Interviewer: The target is an ATP-binding protein from Mesorhizobium: MVQNVLVLLLGFPGVGKLTIARELGAALPARVIDNHWINNPILALLADDGLGKLPDAVWEQTAKVRQAILDTIATLCAPAANFIFTNSGIQEDARSLASYEQLKDASDRRRALFVPVRLLCDEDELVRRVTSPTRRDRLKSIDPEAARQRSRMASVLDPKHPNSLTVDVTAISVEEATEKIHEHVKGLVALSVSDTIVP

The starting nanobody, numbered sequentially along the chain, is: QVQLQESGGGLVQAGGSLRLSCAASGSTSSINGMGWYRQAPGKEREFVAAISRSGSAVYADSVKGRFTISRDNAKNTVYLQMNSLKPEDTAVYYCAVLSNTPPRLRYWGQGTQVTVSS

Structure prediction before any mutation:
Amino acid sequence: MVQNVLVLLLGFPGVGKLTIARELGAALPARVIDNHWINNPILALLADDGLGKLPDAVWEQTAKVRQAILDTIATLCAPAANFIFTNSGIQEDARSLASYEQLKDASDRRRALFVPVRLLCDEDELVRRVTSPTRRDRLKSIDPEAARQRSRMASVLDPKHPNSLTVDVTAISVEEATEKIHEHVKGLVALSVSDTIVP
Amino acid sequence: QVQLQESGGGLVQAGGSLRLSCAASGSTSSINGMGWYRQAPGKEREFVAAISRSGSAVYADSVKGRFTISRDNAKNTVYLQMNSLKPEDTAVYYCAVLSNTPPRLRYWGQGTQVTVSS
């Protein structure tokens, strides 16, 4: 039923993107591609010398890895396959916008239904989530003060895409958020049905 | 470009009925499915119903059994018959279509207000 959909989950670290992606991925079904999975092969080769800012050349390499994954999806994966990407997606961050455009272009090349989803969370709840002792899927803790400052000083990328959905997850469960996103995808699929399906 | 024009909204008491209409004009050859969404004050826009050119319909769970979607392909018009209305059905109702050619984008109408008083 749901076929050839590319979902992009945007939200600050700690909002639950990967957990939602995994649950949604089981329901569609879809393959989940986490942004850290894309970046970490390159970042793991670099020494952490405490300088903070990485050269632009590093991000050029991670963009090449992302493009190779997207080219594979566009040209080699089964036409009916669904995908879910995660990204932090910071408004007015050029790399966030560039990554968004890479995914959108790949979706167009594949003739997929592109569905960006913004996950919003209030500052206090986000700080509570990043300090939770039950965060088993995190190898490194997220600094609570960095999470607070990000929530105050930045916003989640808003691409203004006609297919987009915004979900405030402050007071709802992962299951409720997943259901909202799944219903949104099914609604777009219902609008997209052709009388003729080309295999 | 596709233009969508909704009509039929208004004020009705709980338990009552309304019928919404939406006519599509412009570059309508790429339109396949037509549908309805709604947005209550302070809430996200949510799916209500959609119908294919062949008449296959899909409904949100909250409206199944009360709302009926239909379409007239010759007029490029979609209808929403809303029965047994409840105060929680109060919203701006938007007509929607999706282009079938990339980029596959959803288009909205201007919206029509439906208000259900208790």

Designer: All structures and binding effects here come from computation, not measurement.

Interviewer: What does R53A do in CDR2?

Designer: It is predicted to leave binding about the same. The arginine has no steady contact to lose, and alanine only grazes target D195. Binder S54 gains a hydrogen bond to that aspartate, but the starting design remains the incumbent.

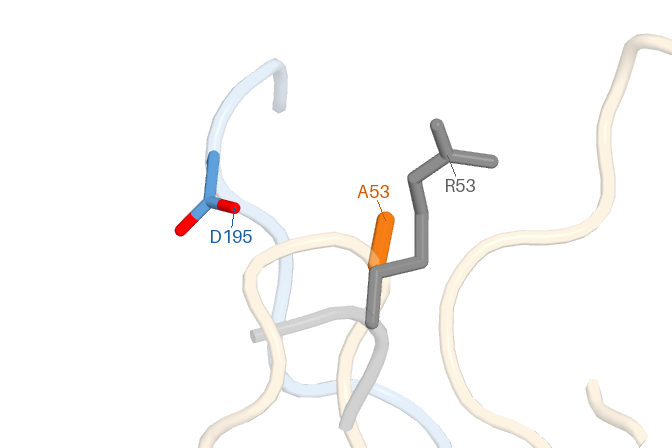
R53A beside target D195, with the old side chain gray, the new one orange and target residues blue. These views use one predicted model apiece and draw its polar contacts as dashes; a bond that most other predictions lack is treated as absent in the text.

Interviewer: And G35S, in CDR1?

Designer: That is expected to reduce affinity sharply. Glycine just brushes target L191, while the serine variant has no reliable docked structure, so the contacts offer no explanation.

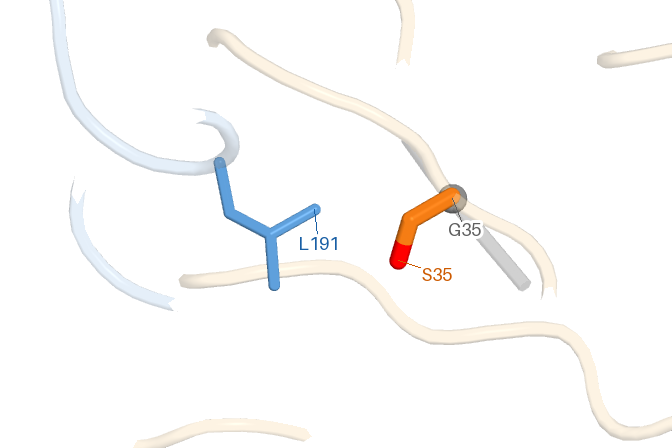
G35S near target L191.

Interviewer: How about R104Y, in CDR3?

Designer: Binding is predicted to weaken greatly, with no dependable pose. The arginine hydrogen-bonds to target S192 and the backbone of R111, and its own backbone bonds to target N163. Tyrosine probably cannot replace that flexible side chain with its several donors.

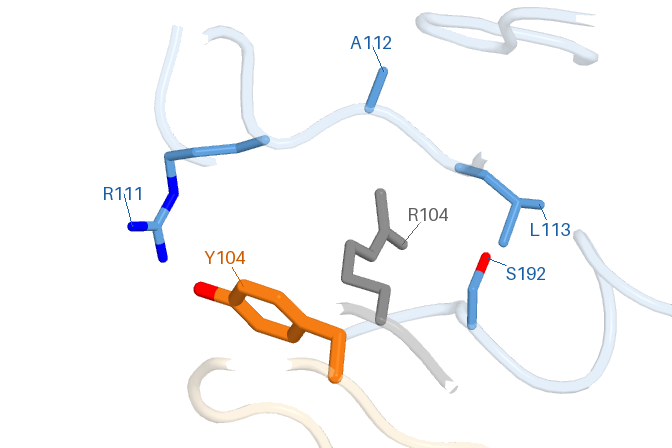
R104Y overlaid on the earlier pose, with target R111, A112, L113 and S192.

Interviewer: What happens with L98F, also in CDR3?

Designer: A large drop in affinity is expected. Leucine nestles against target L113, L191 and S192, whereas the phenylalanine variant cannot be placed with confidence. A rigid ring may fit this largely hydrophobic patch poorly.

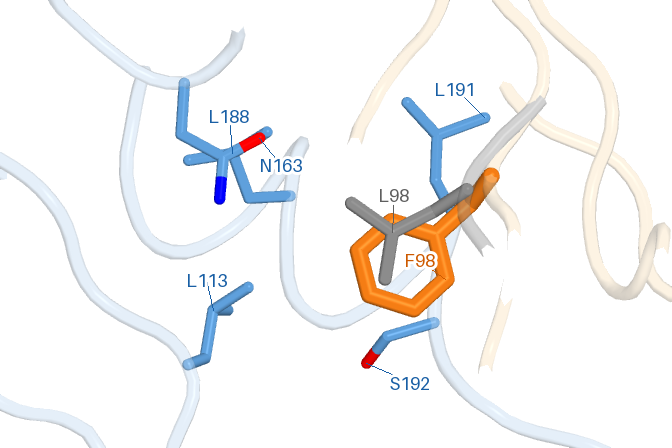
L98F among target L113, N163, L188, L191 and S192.

Interviewer: Next is S52A/P102E, spanning CDR2 and CDR3.

Designer: The pair is predicted to weaken binding severely. In the incumbent, S52 has no consistent partner and P102 rests against target R111. The variant's placement is uncertain, and neither mutation can be singled out.

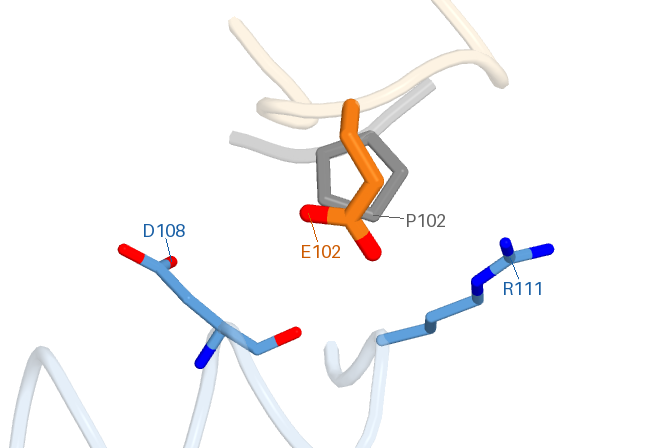
P102E with target D108 and R111.

Interviewer: What about G35E/R106K?

Designer: Affinity is expected to fall steeply, again without a trustworthy pose. In CDR3, R106 hydrogen-bonds to the backbone of target P162 and lies along L188 and L191. Lysine could disturb those contacts, or glutamate at 35 could put a charge against that same L191.

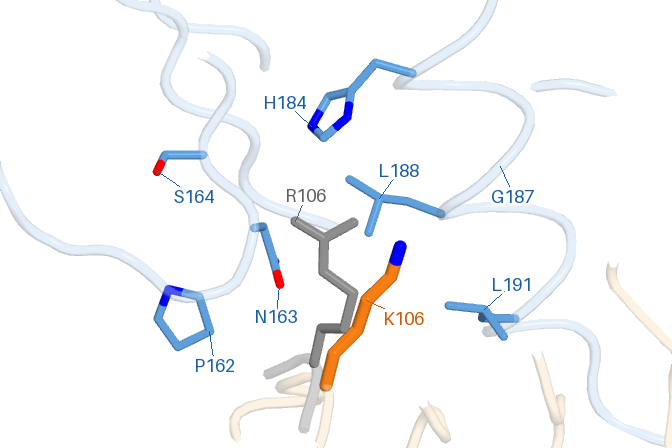
R106K overlaid on the earlier pose, with target P162, N163, H184, L188 and L191.

Interviewer: How does P103L fare in CDR3?

Designer: It is predicted to weaken binding. Leucine packs against target D108, which proline hardly reaches, but binder P102 loses its contact with target R111. Removing a proline may loosen the loop, and an aspartate is a poor partner for leucine.

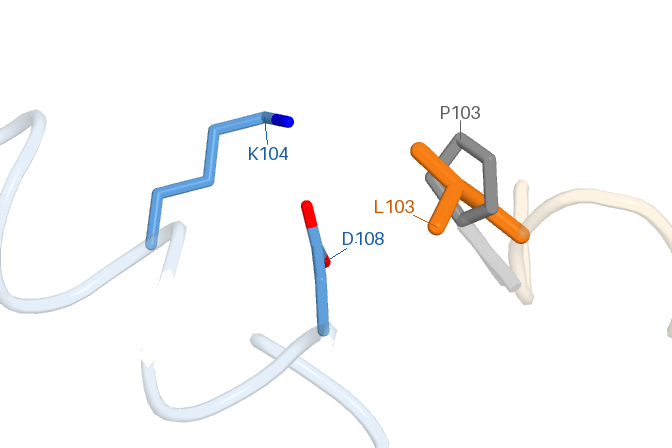
P103L near target K104 and D108.

Interviewer: And N32L/N100I, in CDR1 and CDR3?

Designer: Together they are expected to reduce affinity greatly. N32 lies against target V193, and N100 skims target R111 and S192. With both made hydrophobic, no convincing pose emerges, and the cause is unclear.

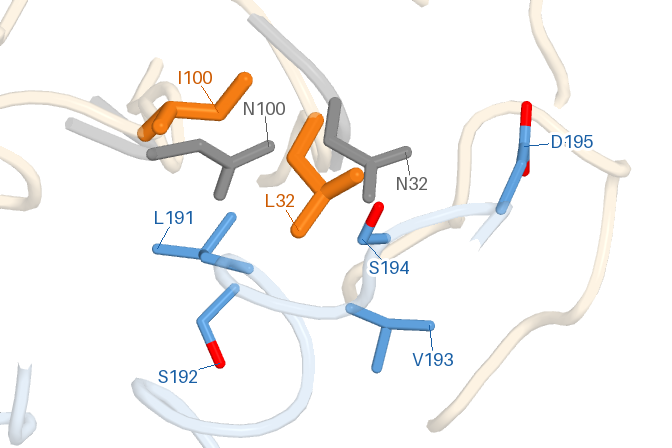
N32L/N100I overlaid on the earlier pose, with target L191 through D195.

Interviewer: What does L105R do in CDR3?

Designer: Much weaker binding is predicted, and the pose is uncertain. Leucine covers target P162, a nonpolar contact that a charged arginine probably serves less well.

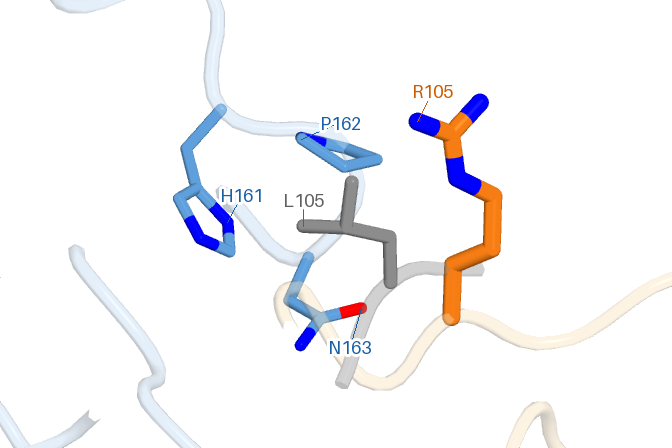
L105R with target H161, P162 and N163.

Interviewer: What comes of L98I/R106L?

Designer: This pair is expected to enhance affinity and becomes the incumbent. Isoleucine keeps target L191 and S192 while trading L113 for L188. Leucine at 106 gives up arginine's hydrogen bond to target P162 and its contact with L191, but packs against P162, N163 and L188 and retains the backbone bond to N163.

Elsewhere, binder N32 bonds to the backbone of target S192, and framework Y37 packs against and hydrogen-bonds to target H184. Aliphatic side chains seem to suit the surface around target L188, though the credit cannot be divided.

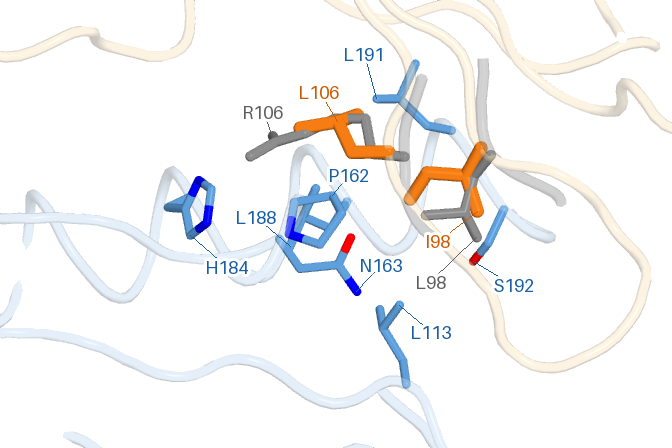
L98I/R106L with target L113, P162, N163, H184, L188, L191 and S192.

Interviewer: On that background, what about A50P/I51V in CDR2?

Designer: The combination is predicted to weaken binding. Proline adds target A190 to alanine's contact with L191, and position 51 has no stable contact either way. However, binder Y37 loses both interactions with target H184, which may outweigh the added packing.

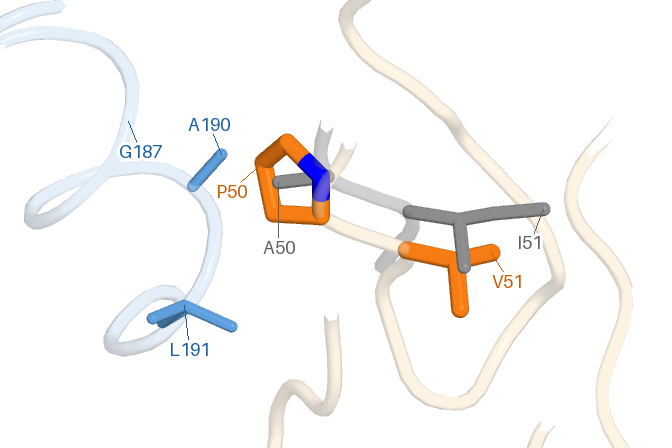
A50P/I51V near target G187, A190 and L191.

Interviewer: And V58I/I98F, in CDR2 and CDR3?

Designer: Here the expected loss of affinity is large. Position 58 stays against target A190, while phenylalanine swaps target L188 for L113. Binder Y37 loses its hydrogen bond to target H184, although binder E44 gains a salt bridge to target K180. Round four also casts suspicion on the ring, but this round does not isolate it.

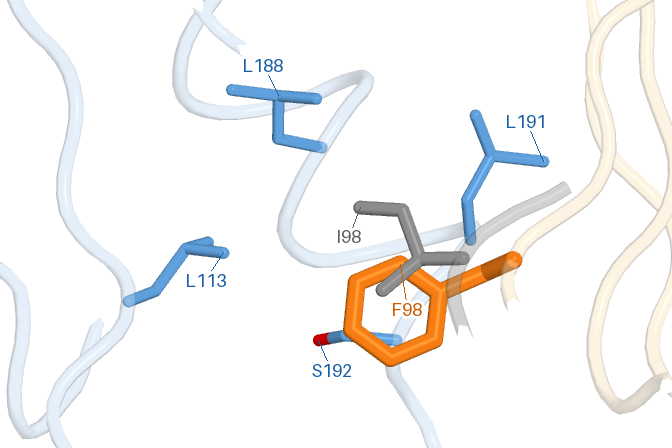
I98F among target L113, L188, L191 and S192.

Interviewer: What does S52A/P102E do on the current incumbent?

Designer: This time it is predicted to strengthen binding, and it joins L98I/R106L. Serine's hydrogen bond to target D195, present in this background, gives way to alanine's light touch on A190. Glutamate packs against target R111 as proline does; their opposite charges may help, though no salt bridge appears between them.

Framework E46 does gain one, with target K180, while binder V58 and I98 lose target A190 and L188, respectively. The contacts do not clearly explain the reversal from round five.

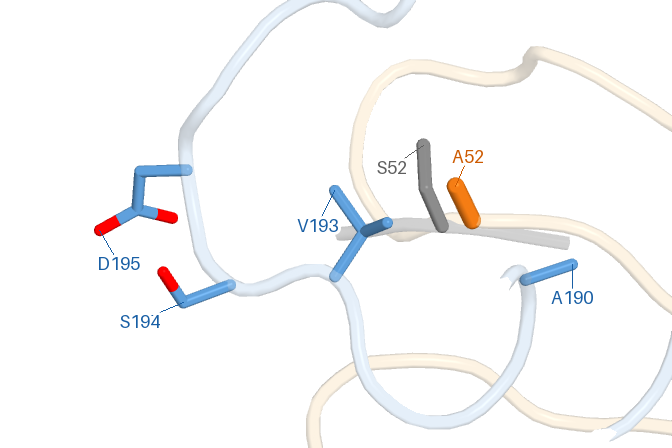
S52A near target A190, V193, S194 and D195.

Interviewer: How about R53Q?

Designer: Essentially no change in affinity is expected, so the incumbent stays. Arginine now forms a salt bridge with target D195, whereas glutamine only brushes V193, S194 and D195. That bridge apparently contributes little.

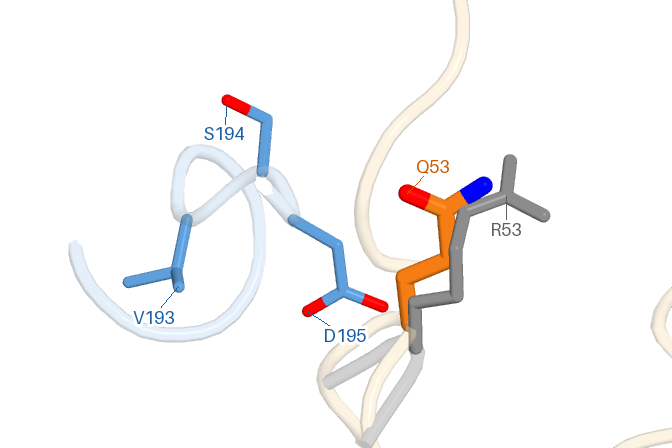
R53Q beside target V193, S194 and D195.

Interviewer: And G35S on this background?

Designer: Now it is expected to enhance affinity, and it is carried forward. Serine packs against target L191, which glycine scarcely meets. Binder L106 regains packing on target N163 and framework W108 bonds to the backbone of target P162, while binder A50 lets go of L191. Given round two, serine seems to fill a useful space only once other mutations are in place.

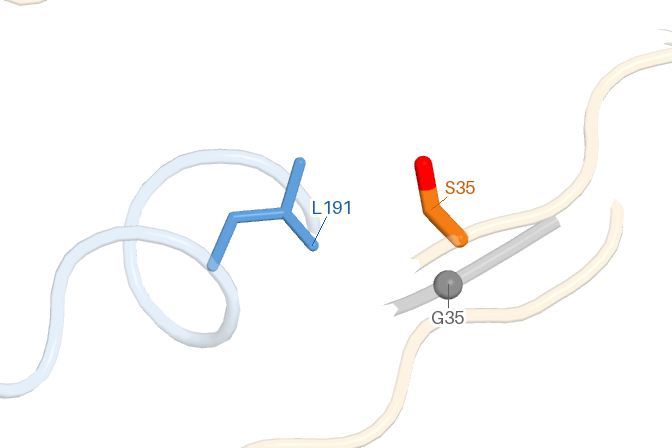
G35S against target L191.

Interviewer: What happens with S35K?

Designer: It is predicted to weaken binding drastically. The nanobody docks differently, with lysine forming salt bridges to target D143 and E145 in place of serine's contact with L191. A long, charged side chain probably cannot fit at the original site.

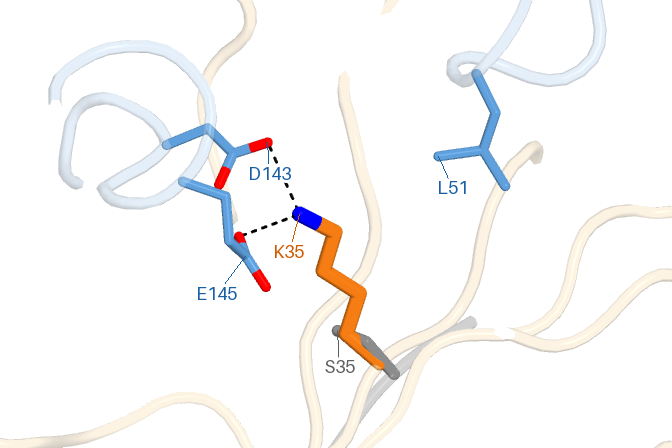
S35K with the designs superimposed, showing target L51, D143 and E145.

Interviewer: And S35R/R53G?

Designer: Affinity is expected to drop sharply, with another change of pose. Arginine at 35 leaves target L191 to form a salt bridge and hydrogen bond with target D48. Position 53 exchanges its bridge to target D195 for a backbone bond with target A44. Other substitutions at 53 matter little, so R35 is the likelier cause, though it is not isolated.

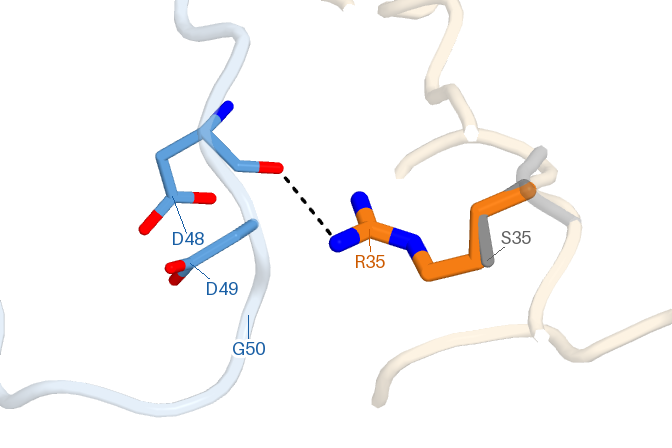
S35R with the designs superimposed, showing target D48, D49 and G50.

Interviewer: Which design comes out best overall?

Designer: The one carrying G35S/S52A/L98I/P102E/R106L, which has a confidently modelled interface and is predicted to bind far more strongly than the start: QVQLQESGGGLVQAGGSLRLSCAASGSTSSINGMSWYRQAPGKEREFVAAIARSGSAVYADSVKGRFTISRDNAKNTVYLQMNSLKPEDTAVYYCAVISNTEPRLLYWGQGTQVTVSS

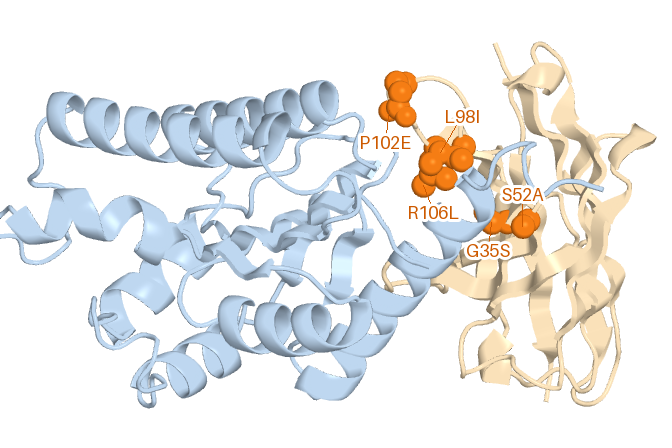
The final complex, with the target pale blue, the binder pale orange and side chains that differ from the start as orange spheres.

Interviewer: What does this target want from a binder?

Designer: The predictions favor covering its C-terminal helix and the P162 loop. On the binder, that means aliphatic I98 against target L191 and S192, leucines at 105 and 106 around target P162, and a small residue at 35 beside target L191. Binder R104 reaches the backbone of target R111, while backbone bonds from 33, 104 and 106 anchor target L191 and N163. The framework contributes Y37 at target H184, F47 along the helix and E46 opposite target K180. Position 53 is tolerant.

The predictions disfavor long, charged residues at 35, phenylalanine at 98, leucine at 103, tyrosine at 104 and arginine at 105. They favor G35S and S52A/P102E only in backgrounds already carrying L98I/R106L, so a mutation that fails early can be worth revisiting.